Designing a nanobody against a bifunctional allantoicase

The target is bifunctional allantoicase/(S)-ureidoglycine aminohydrolase.

Target sequence: MSDATYYAPQGGLPPQTDLLTDRAIVTEAYTVIPRGVMSDIVTSVLPEWTNTRSWIINRPVAGGATTFAQLIVEVGPGGGADRPEPQPEVEGFVFVTQGTLTVTVGGERHVLTEGGFAYAPAGTDWSATNDGDANAVFVWIRKRYEPIAGHTPKPVAGNEKDIEPSAMPGTDGRWRTTRMLDPTDLAYDMHCNVVTFEPGASIPFAETHVMEHGLYMLEGKAVYHLNGDWVEVQAGDYLSLRAFCPQACYAGGPSNFRYLLYKDVNRQIAL

Starting nanobody, numbered sequentially along the chain rather than by an antibody scheme: EVQLVESGGGVVQPGGSLRLSCVASRITYRLEFMAWYRQTPGNQRDWLATIIADRFKFYADSVKGRFTVSRDNAKNTVYLQMNSLRPEDTALYYCRDNLRGYWGQGTLVTVSS

Predicted structure:
């Protein structure tokens, strides 16, 4: 019996030698990276970080496959970075899944526990340290910020567990969204949400839209119908959706199904 | 008008087996997301099993290994095979179209010596 809220493997993310990996699924419409595929003998090198392992699970590539990067980052005791983001035009969002991470954004110190998050506007100094005695694991979303006249984003920090979720319209309250950045504020060039499905809940129709998604599964299991394909997902899996990928979600397991959602913002695009 | 009708309930001794059926009629759609629940007097309906797209199956811990959900798409029927029945399995059993929220009327299962 585990008392962890989110997927948090004992001893940190496992080395490849301890796992039988499932195969990744990569299509033009969507990508599924199973948690077992994230085992890696050689992790990404992050020159600004000490005592840190990372997995880049999504990144922009030549030819424009996605517009954001997403990492899973594991920081050992005393580790971190004083200046983790070297690109001044890149905004950042961090979400802690395991342990405790101290994040300072714009000179304000935040001690983030499980479900804790922080948003760093582009060009804002921030730092992260693990001041504890156990590993800290967080999701890091990086995106090139496109300024919009008259709107300037501010740092945000909090814990998703302290935010009242909104029930999705036309449902019985079993499909809910916790919004960590204000979706009505045009200053933010990303939406970052925790989405919760109670057992037996579903998206009642196939959704499709222009906004790309990054979904990191935090808890439970579900079945997706993606562009005509049936895909089972579980906590620790990553799912990336391209524009107009039809999607439906069925939460068929015995416990809540929850995931961290990055969603592109449908703002007017600069030409 | 969609109707879900359960059948196959009855009285059985501990350790016995029953197979429940849920037949859907007057439907114009596929049954993508079907589930079984049970209810004892004075309590909420308890989820037991789910079948999605005729192949993804999930079970409550209390019935895992003893109950099996399946379906026959040609007959618009969902089944619950119940083995190694116990007195605490006595309940009114319902099927549900989870996507659309339709319930059947239920079939009674009594497990007693």
């Amino acid at each position: 019996m585990s008392d962890a809220t989110y997927y948090a493997p004992q001893g940190g993310l496992p080395p490849q030698t301890d796992l039988l990996t499932d195969r990744a699924i990569v299509t033009e419409a969507y990508t599924v990276i199973p948690r077992g595929v994230m085992s890696d003998i050689v992790t990404s090198v992050l020159p600004e970080w000490t005592n840190t392992r990372s997995w880049i699970i999504n990144r922009p590539v030549a030819g424009g496959a996605t517009t954001f990067a997403q990492l899973i980052v594991e920081v050992g005791p005393g580790g971190g970075a004083d200046r983790p983001e070297p690109q001044p035009e890149v905004e950042g969002f961090v979400f802690v899944t395991q342990g405790t991470l101290t994040v300072t954004v714009g000179g304000e110190r935040h001690v983030l526990t499980e479900g804790g998050f922080a948003y760093a506007p582009a060009g804002t100094d921030w730092s992260a340290t693990n001041d504890g005695d156990a590993n800290a694991v967080f999701v890091w979303i990086r995106k090139r910020y496109e300024p919009i006249a008259g709107h300037t984003p501010k740092p945000v920090a909090g814990n998703e567990k302290d935010i009242e979720p909104s029930a999705m319209p036309g449902t019985d309250g079993r499909w809910r969204t916790t919004r960590m950045l204000d979706p009505t504020d045009l200053a933010y060039d990303m939406h970052c949400n925790v989405v919760t499905f109670e057992p037996g809940a579903s998206i009642p129709f196939a959704e499709t839209h222009v906004m790309e998604h990054g979904l990191y599964m935090l808890e439970g299991k579900a079945v997706y119908h993606l562009n005509g394909d049936w895909v089972e997902v579980q906590a620790g899996d990553y799912l990336s959706l391209r524009a107009f990928c039809p999607q439906a979600c069925y939460a068929g397991g015995p416990s809540n199904f929850r995931y961290l959602l990055y969603k592109d913002v449908n703002r007017q695009i600069a030409l | 008008e969609v109707q879900l009708v359960e059948s196959g309930g009855g009285v059985v001794q501990p350790g016995g087996s029953l197979r429940l059926s849920c037949v859907a009629s007057r439907i114009t759609y596929r049954l993508e997301f079907m589930a079984w629940y049970r209810q004892t007097p004075g309590n909420q309906r308890d989820w037991l099993a789910t079948i999605i797209a005729d192949r993804f199956k999930f079970y409550a811990d209390s019935v895992k290994g003893r109950f099996t959900v399946s379906r026959d798409n040609a007959k618009n029927t969902v089944y619950l095979q119940m083995n190694s029945l116990r007195p605490e399995d006595t309940a009114l059993y319902y099927c549900r179209d989870n996507l659309r929220g339709y319930w059947g009327q239920g079939t009674l299962v009594t497990v007693s010596s």

All the structures and outcomes here are computed predictions, and none has been measured in an experiment.

Mutant 1. The change is leucine 99 to proline, in the nanobody's CDR3 loop, where the leucine rests against the target's Pro204 and Tyr250. This mutant ranks better than the starting design and becomes the current lead. Pro99 keeps the contact with Pro204 and gives up Tyr250, which now meets the nanobody's Glu32. Proline is compact and restricts the backbone, so it may steady the loop while leaving room for a neighbor to reach the tyrosine ring.

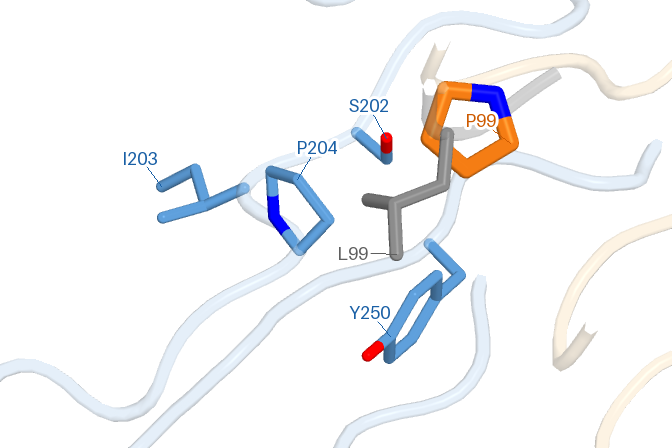
Leucine 99 to proline near the target's Pro204 and Tyr250, with the old side chain in gray, the new one in orange and target residues in blue. The close-ups each come from a single predicted structure, whose polar contacts are dashed; the text follows the consensus of the predictions, so the two can differ.

Mutant 2. In CDR1, the change is phenylalanine 33 to glutamine. The phenyl ring spreads across the target's Gly200, Ser202, Tyr250, Ala251 and Gly252. The swap is computed to be unfavorable, so the current lead stands. Gln33 touches only Gly200, making a hydrogen bond to its backbone, and the nanobody's Thr50 loses its hydrogen bond to the backbone of the target's Gly252. A likely reading is that glutamine still takes up considerable room, and its polar amide does not repay the cost of being tucked into the interface.

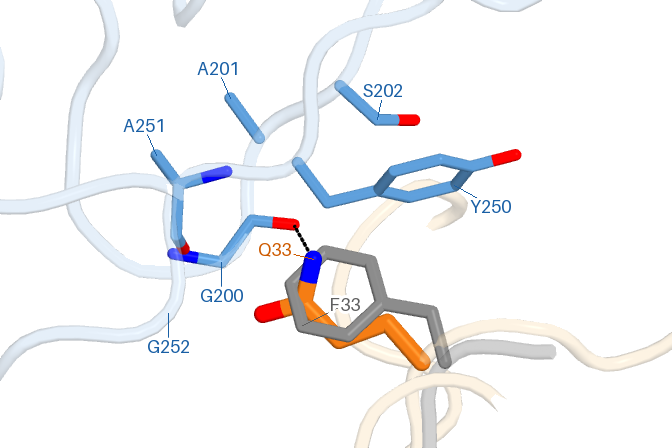
Phenylalanine 33 to glutamine, shown with the target's Gly200, Ser202, Tyr250 and Gly252.

Mutant 3. Here phenylalanine 58 goes to valine. This CDR2 residue lies over the target's Lys221 and Val223 on a strand, and Gly252 and Gly253 in an adjoining loop. The mutant scores far below the current lead and is dropped. No reliable binding arrangement emerges, so there are no new contacts to read. Glycines leave the backbone exposed for a flat ring to lie on, and valine, although hydrophobic, is probably too short to cover that surface.

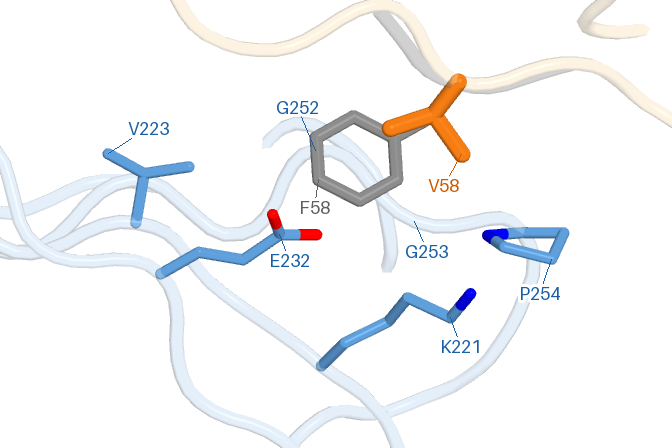
Phenylalanine 58 to valine, laid onto the earlier design's pose beside the target's Lys221, Val223, Gly252 and Gly253.

Mutant 4. Back in CDR1, the change is phenylalanine 33 to alanine, replacing the ring that touches the target's Gly200, Ser202 and Tyr250 through Gly252. The result is a better predicted binder, and it takes over as the current lead. Ala33 touches only Tyr250, and the whole nanobody shifts on the target. Its Trp47 reaches Pro199, its Ile52 reaches Trp230 and its Asp61 reaches Pro254, while its Thr50 lets go of Gly252 and its Pro99 leaves Pro204. The phenylalanine may have been acting as a wedge, holding the surfaces in a less favorable fit. Set beside the glutamine, this suggests that the position benefits from being small.

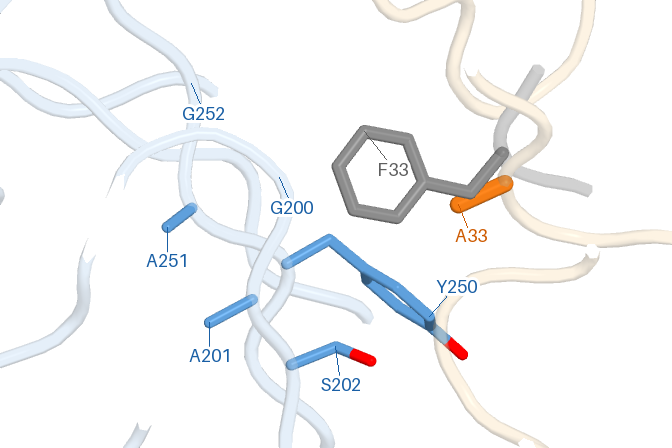
Phenylalanine 33 to alanine, with the target's Gly200, Ser202, Tyr250 and Gly252 nearby.

Mutant 5. Next door, the change is glutamate 32 to proline. The glutamate leans on the target's aromatic residues Trp230 and Tyr250. The mutant ranks about level with the current lead, which is kept. Pro32 touches the same rings. These contacts seem to depend on the carbon portion of the side chain, which proline also supplies, and the negative charge appears dispensable.

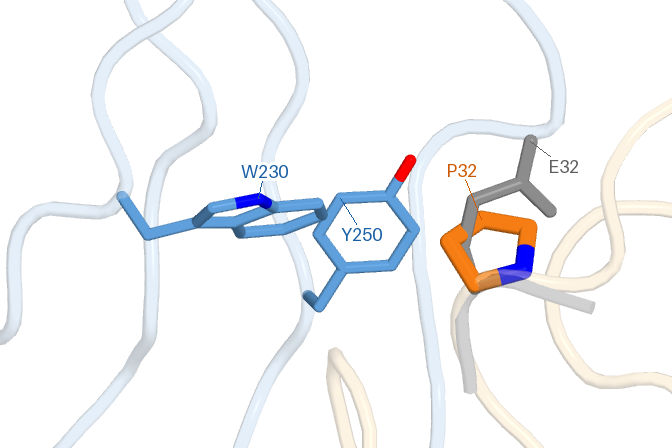
Glutamate 32 to proline beside the target's Trp230 and Tyr250.

Mutant 6. The change is alanine 53 to valine, at a CDR2 position whose methyl group touches the target's Trp230. It is computed to be roughly neutral and is not carried forward. Val53 meets the same tryptophan and finds no other partner. There is apparently room for a slightly larger hydrophobic group here, but little for it to gain.

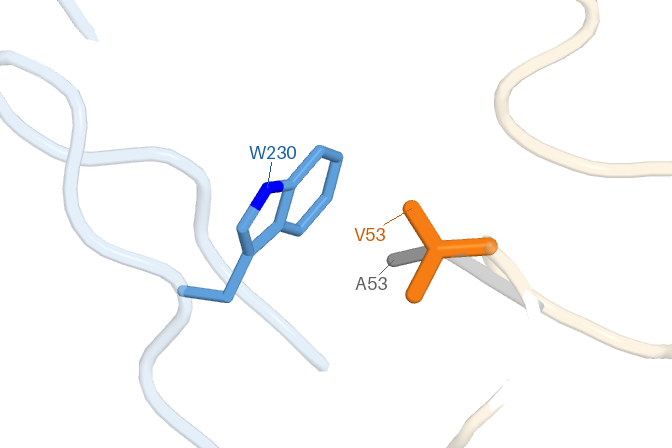
Alanine 53 to valine next to the target's Trp230.

Mutant 7. This mutant takes proline 99 to asparagine. In the current lead, that CDR3 proline sits against the target's Tyr250. The two designs score about the same, and proline stays. Asn99 forms a hydrogen bond to Tyr250 and a backbone-to-backbone bond with the target's Phe205. In the nanobody's framework, Tyr37 bonds to the backbone of Gly200, Arg45 makes a backbone hydrogen bond with Arg174, and Trp47 gains Gly200 but loses Pro254. The nanobody's Glu32 also leaves Tyr250, and its Arg96 moves away from the similarly charged Arg174. The new hydrogen bonds may only balance the lost packing and the cost of taking polar groups out of water.

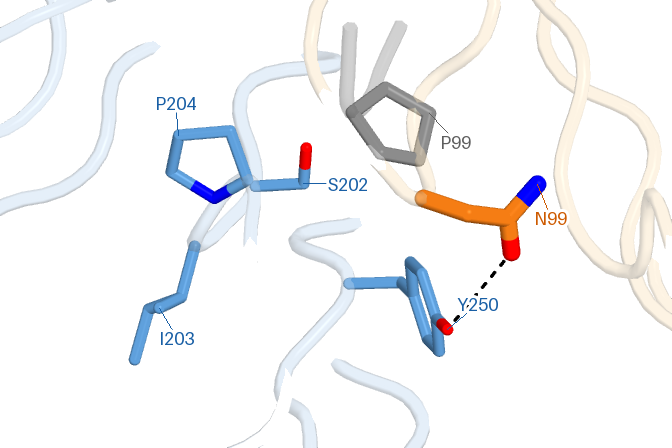
Proline 99 to asparagine, shown with the target's Ser202, Pro204 and Tyr250.

Mutant 8. The change is arginine 96 to serine, at the base of CDR3. The arginine forms a salt bridge with the target's Asp172, but it also sits near the positive charge of the target's Arg174. The ranking hardly moves, and the current lead is retained. Ser96 has no lasting contact with the target, and the nanobody's Pro99 trades Tyr250 for Ser202. Since an attraction and a repulsion disappear together, they may have been largely cancelling each other.

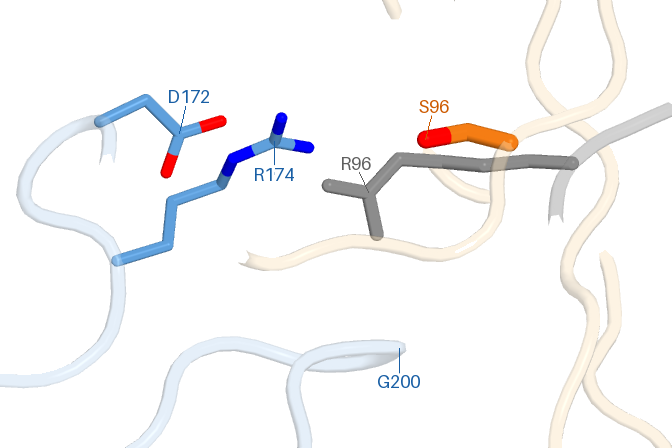
Arginine 96 to serine near the target's Asp172 and Arg174.

Mutant 9. Two CDR2 changes come together, phenylalanine 58 to tyrosine and tyrosine 59 to leucine. Phe58 covers the target's Lys221, Val223, Gly252 and Gly253, whereas Tyr59 only grazes Pro254. The pair scores on a par with the current lead and is set aside. Tyr58 preserves the ring's contacts and adds a hydrogen bond to the target's Glu232, while Leu59 remains at the fringe. The site seems to accept the added hydroxyl, although this mutant cannot separate the effects of the two changes.

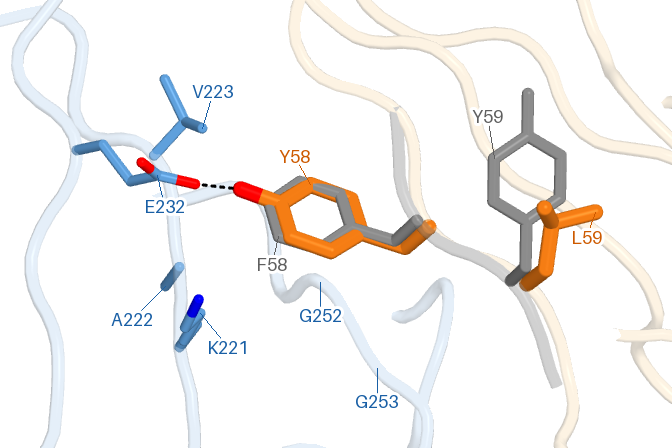
Phenylalanine 58 to tyrosine and tyrosine 59 to leucine, with the target's Lys221, Val223, Glu232, Gly252 and Gly253.

Mutant 10. Now phenylalanine 58 goes to tryptophan, again replacing the ring over the target's Lys221, Val223, Gly252 and Gly253. This is a much poorer predicted binder than the current lead, and it goes no further. Trp58 keeps those contacts and extends to Ala222 and Glu232. The nanobody's Pro99 picks up Ser202, and its Asp61 loses Pro254. The contacts alone do not explain so large a drop. One possibility is that the site fits a single six-membered ring, with the wider indole straining the surrounding fit just as valine underfills it.

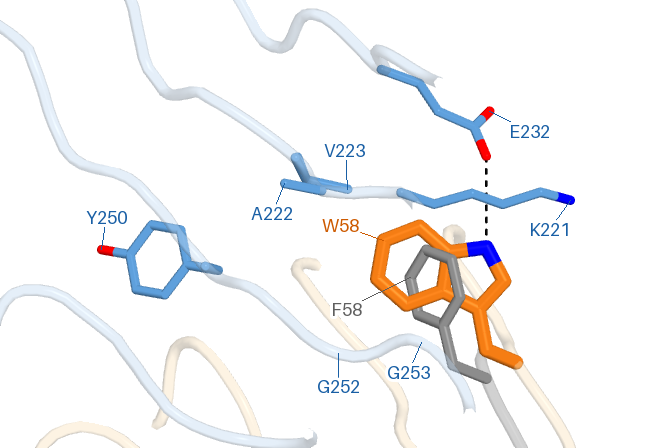
Phenylalanine 58 to tryptophan among the target's Lys221, Ala222, Val223, Glu232, Gly252 and Gly253.

Mutant 11. The change is phenylalanine 56 to lysine, in CDR2, where the ring nestles against the target's Val223, Trp230 and Glu232. It is computed to be strongly unfavorable, and the current lead holds. The prediction cannot place this mutant on the target with any confidence. Lysine could in principle pair with Glu232, but a flexible, charged chain is probably a poor substitute for a ring on the hydrophobic surface of Val223 and Trp230.

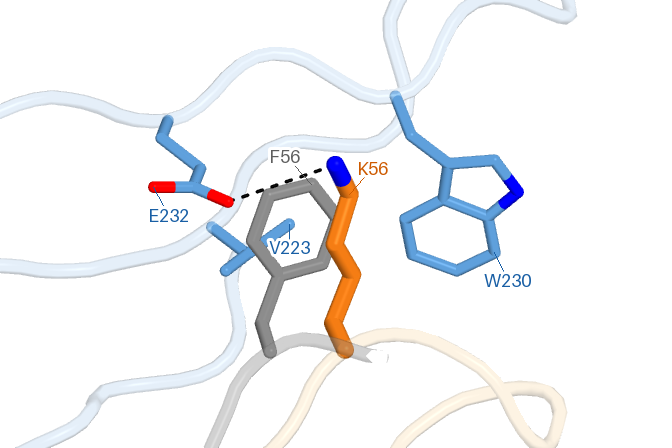
Phenylalanine 56 to lysine, shown with the target's Val223, Trp230 and Glu232.

Mutant 12. This mutant combines phenylalanine 58 to tyrosine in CDR2 with asparagine 98 to serine in CDR3. Phe58 lies on the target's Lys221, Val223, Gly252 and Gly253, and Asn98 presses against Gly200 while hydrogen bonding to its backbone. The combination scores above the current lead and replaces it, so both changes are carried forward. Tyr58 again adds its hydrogen bond to Glu232, and Ser98 keeps the bond to Gly200 without pressing on that residue. The nanobody's Trp47 gains Gly200 and its Pro99 gains Ser202, while its Phe56 slips off Trp230. The smaller serine may let the target's loop settle closer, but this comparison alone cannot assign credit to either change.

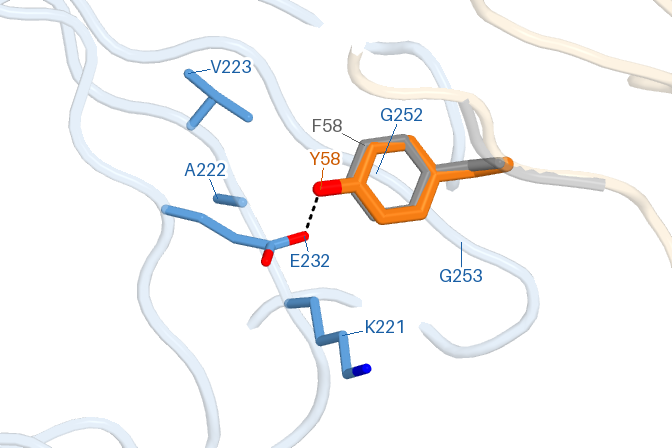
Phenylalanine 58 to tyrosine, one of the two changes in this mutant, beside the target's Lys221, Val223, Glu232, Gly252 and Gly253.

Mutant 13. The change of glutamate 32 to proline is tried on the new current lead, where the glutamate still touches the target's Trp230 and Tyr250. The predicted effect is negligible, and glutamate remains. This time Pro32 touches only Tyr250, and the nanobody's Ile52 also loses Trp230. Similar outcomes in two backgrounds suggest that neither the charge at position 32 nor its exact fit against the tryptophan is decisive.

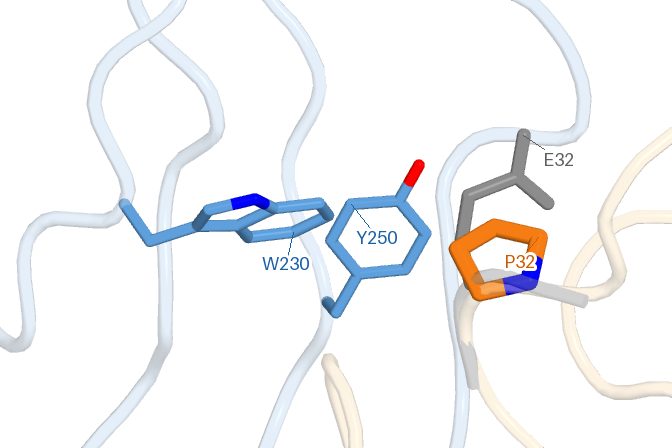
Glutamate 32 to proline, shown with the target's Trp230 and Tyr250.

Mutant 14. Here tyrosine 59 goes to methionine, at the CDR2 position that just brushes the target's Pro254. The mutant ranks alongside the current lead without displacing it. Met59 makes the same glancing contact. With so little of the side chain engaged, its identity probably matters little to the interface, which also fits the earlier mutant carrying leucine here.

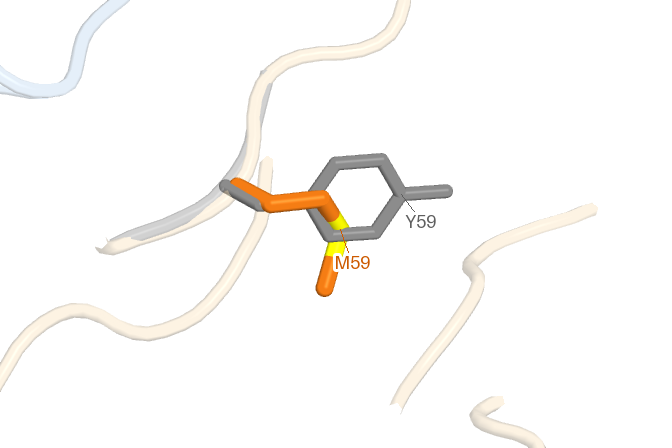
Tyrosine 59 to methionine, with no target residue close enough to be drawn.

Mutant 15. The change is serine 98 to asparagine, which restores the original CDR3 residue while leaving Tyr58 in place. The serine hydrogen bonds to the backbone of the target's Gly200. This mutant ranks worse than the current lead, so serine is kept. Asn98 makes the same bond and once more presses on Gly200, while the nanobody's Trp47 loses Gly200 and its Pro99 loses Ser202. This isolates position 98 and shows that serine contributes to the predicted gain in mutant 12, at least with Tyr58 present. It likely does so by supplying the hydrogen bond with less bulk, letting its neighbors approach the target.

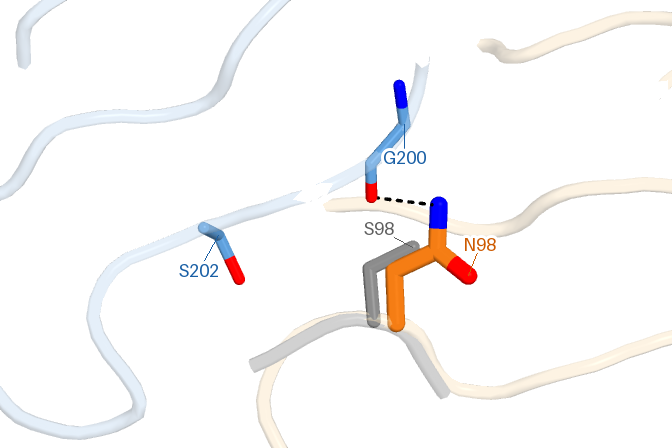
Serine 98 to asparagine beside the target's Gly200 and Ser202.

Mutant 16. In CDR1, the change is arginine 30 to serine. The arginine has no consistent partner on the target. The mutant is computed to be neither better nor worse to any clear degree, and the current lead stays. Ser30 makes no persistent contact either, so this position appears to lie outside the interface despite belonging to a CDR.

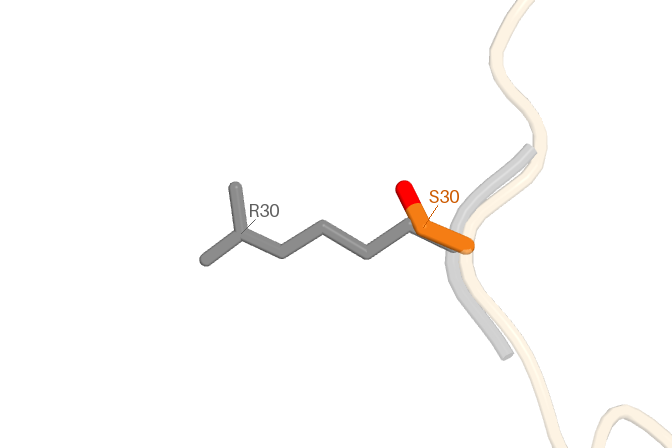
Arginine 30 to serine, with no target residue near enough to appear.

Mutant 17. The change is isoleucine 52 to phenylalanine, in CDR2, where the isoleucine fits among the target's Val223, Trp230 and Tyr250. The mutant ranks far worse than the current lead and is discarded. It yields no dependable model of the complex. Phenylalanine is just as much a hydrophobic residue, so the likely problem is shape, with a long, rigid ring failing to fit where the compact, branched isoleucine does.

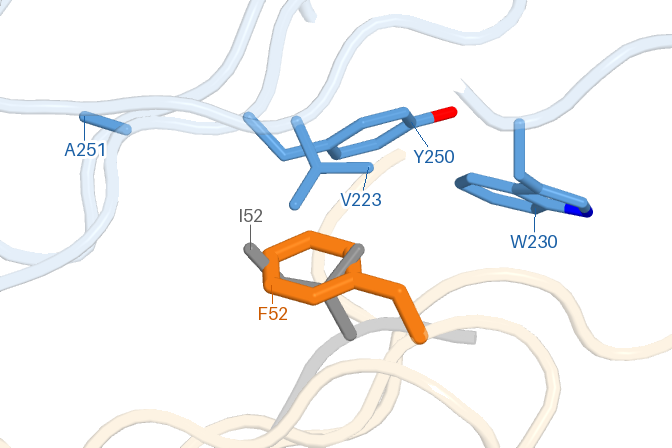
Isoleucine 52 to phenylalanine, shown with the target's Val223, Trp230 and Tyr250.

The best design overall is mutant 12, which carries phenylalanine 33 to alanine, phenylalanine 58 to tyrosine, asparagine 98 to serine and leucine 99 to proline. It ranks far better than the starting nanobody, and its interface is predicted with confidence.

Final sequence: EVQLVESGGGVVQPGGSLRLSCVASRITYRLEAMAWYRQTPGNQRDWLATIIADRFKYYADSVKGRFTVSRDNAKNTVYLQMNSLRPEDTALYYCRDSPRGYWGQGTLVTVSS

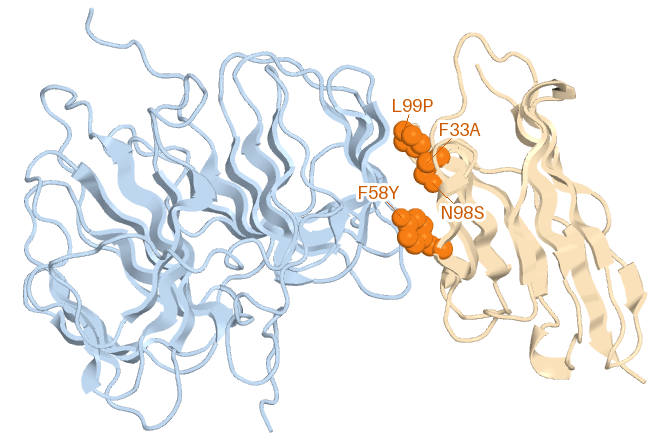
The whole final complex, with the target in pale blue, the nanobody in pale orange and the side chains that differ from the start as orange spheres.

For this target, the predictions favor a closely fitted hydrophobic core in CDR2. The nanobody's Ile52 sits among the target's Val223, Trp230 and Tyr250, and its Phe56 lies against Val223 and Glu232. Position 58 wants a phenylalanine or tyrosine ring across Lys221, Val223, Gly252 and Gly253. Tyrosine adds a hydrogen bond to Glu232, though no benefit from that bond alone is established. The changes to avoid most are phenylalanine at 52, lysine at 56, and valine or tryptophan at 58.

Facing the target's Tyr250 and its loop from Pro199 to Pro204, the predictions favor compact side chains. Alanine is preferred at nanobody position 33 over phenylalanine or glutamine, and serine at 98 over asparagine for bonding to the Gly200 backbone. At 99, proline improves on leucine, and asparagine does about as well as proline. The framework's Trp47, untested by any change, completes this surface by covering the target's Pro199, Gly200, Gly253 and Pro254.

Nanobody positions 30, 32, 53, 59 and 96 tolerate the changes tried, even when a salt bridge is lost. Extra contacts and hydrogen bonds do not reliably raise the ranking, and what the predictions favor here is a side chain of the right size and shape for each site.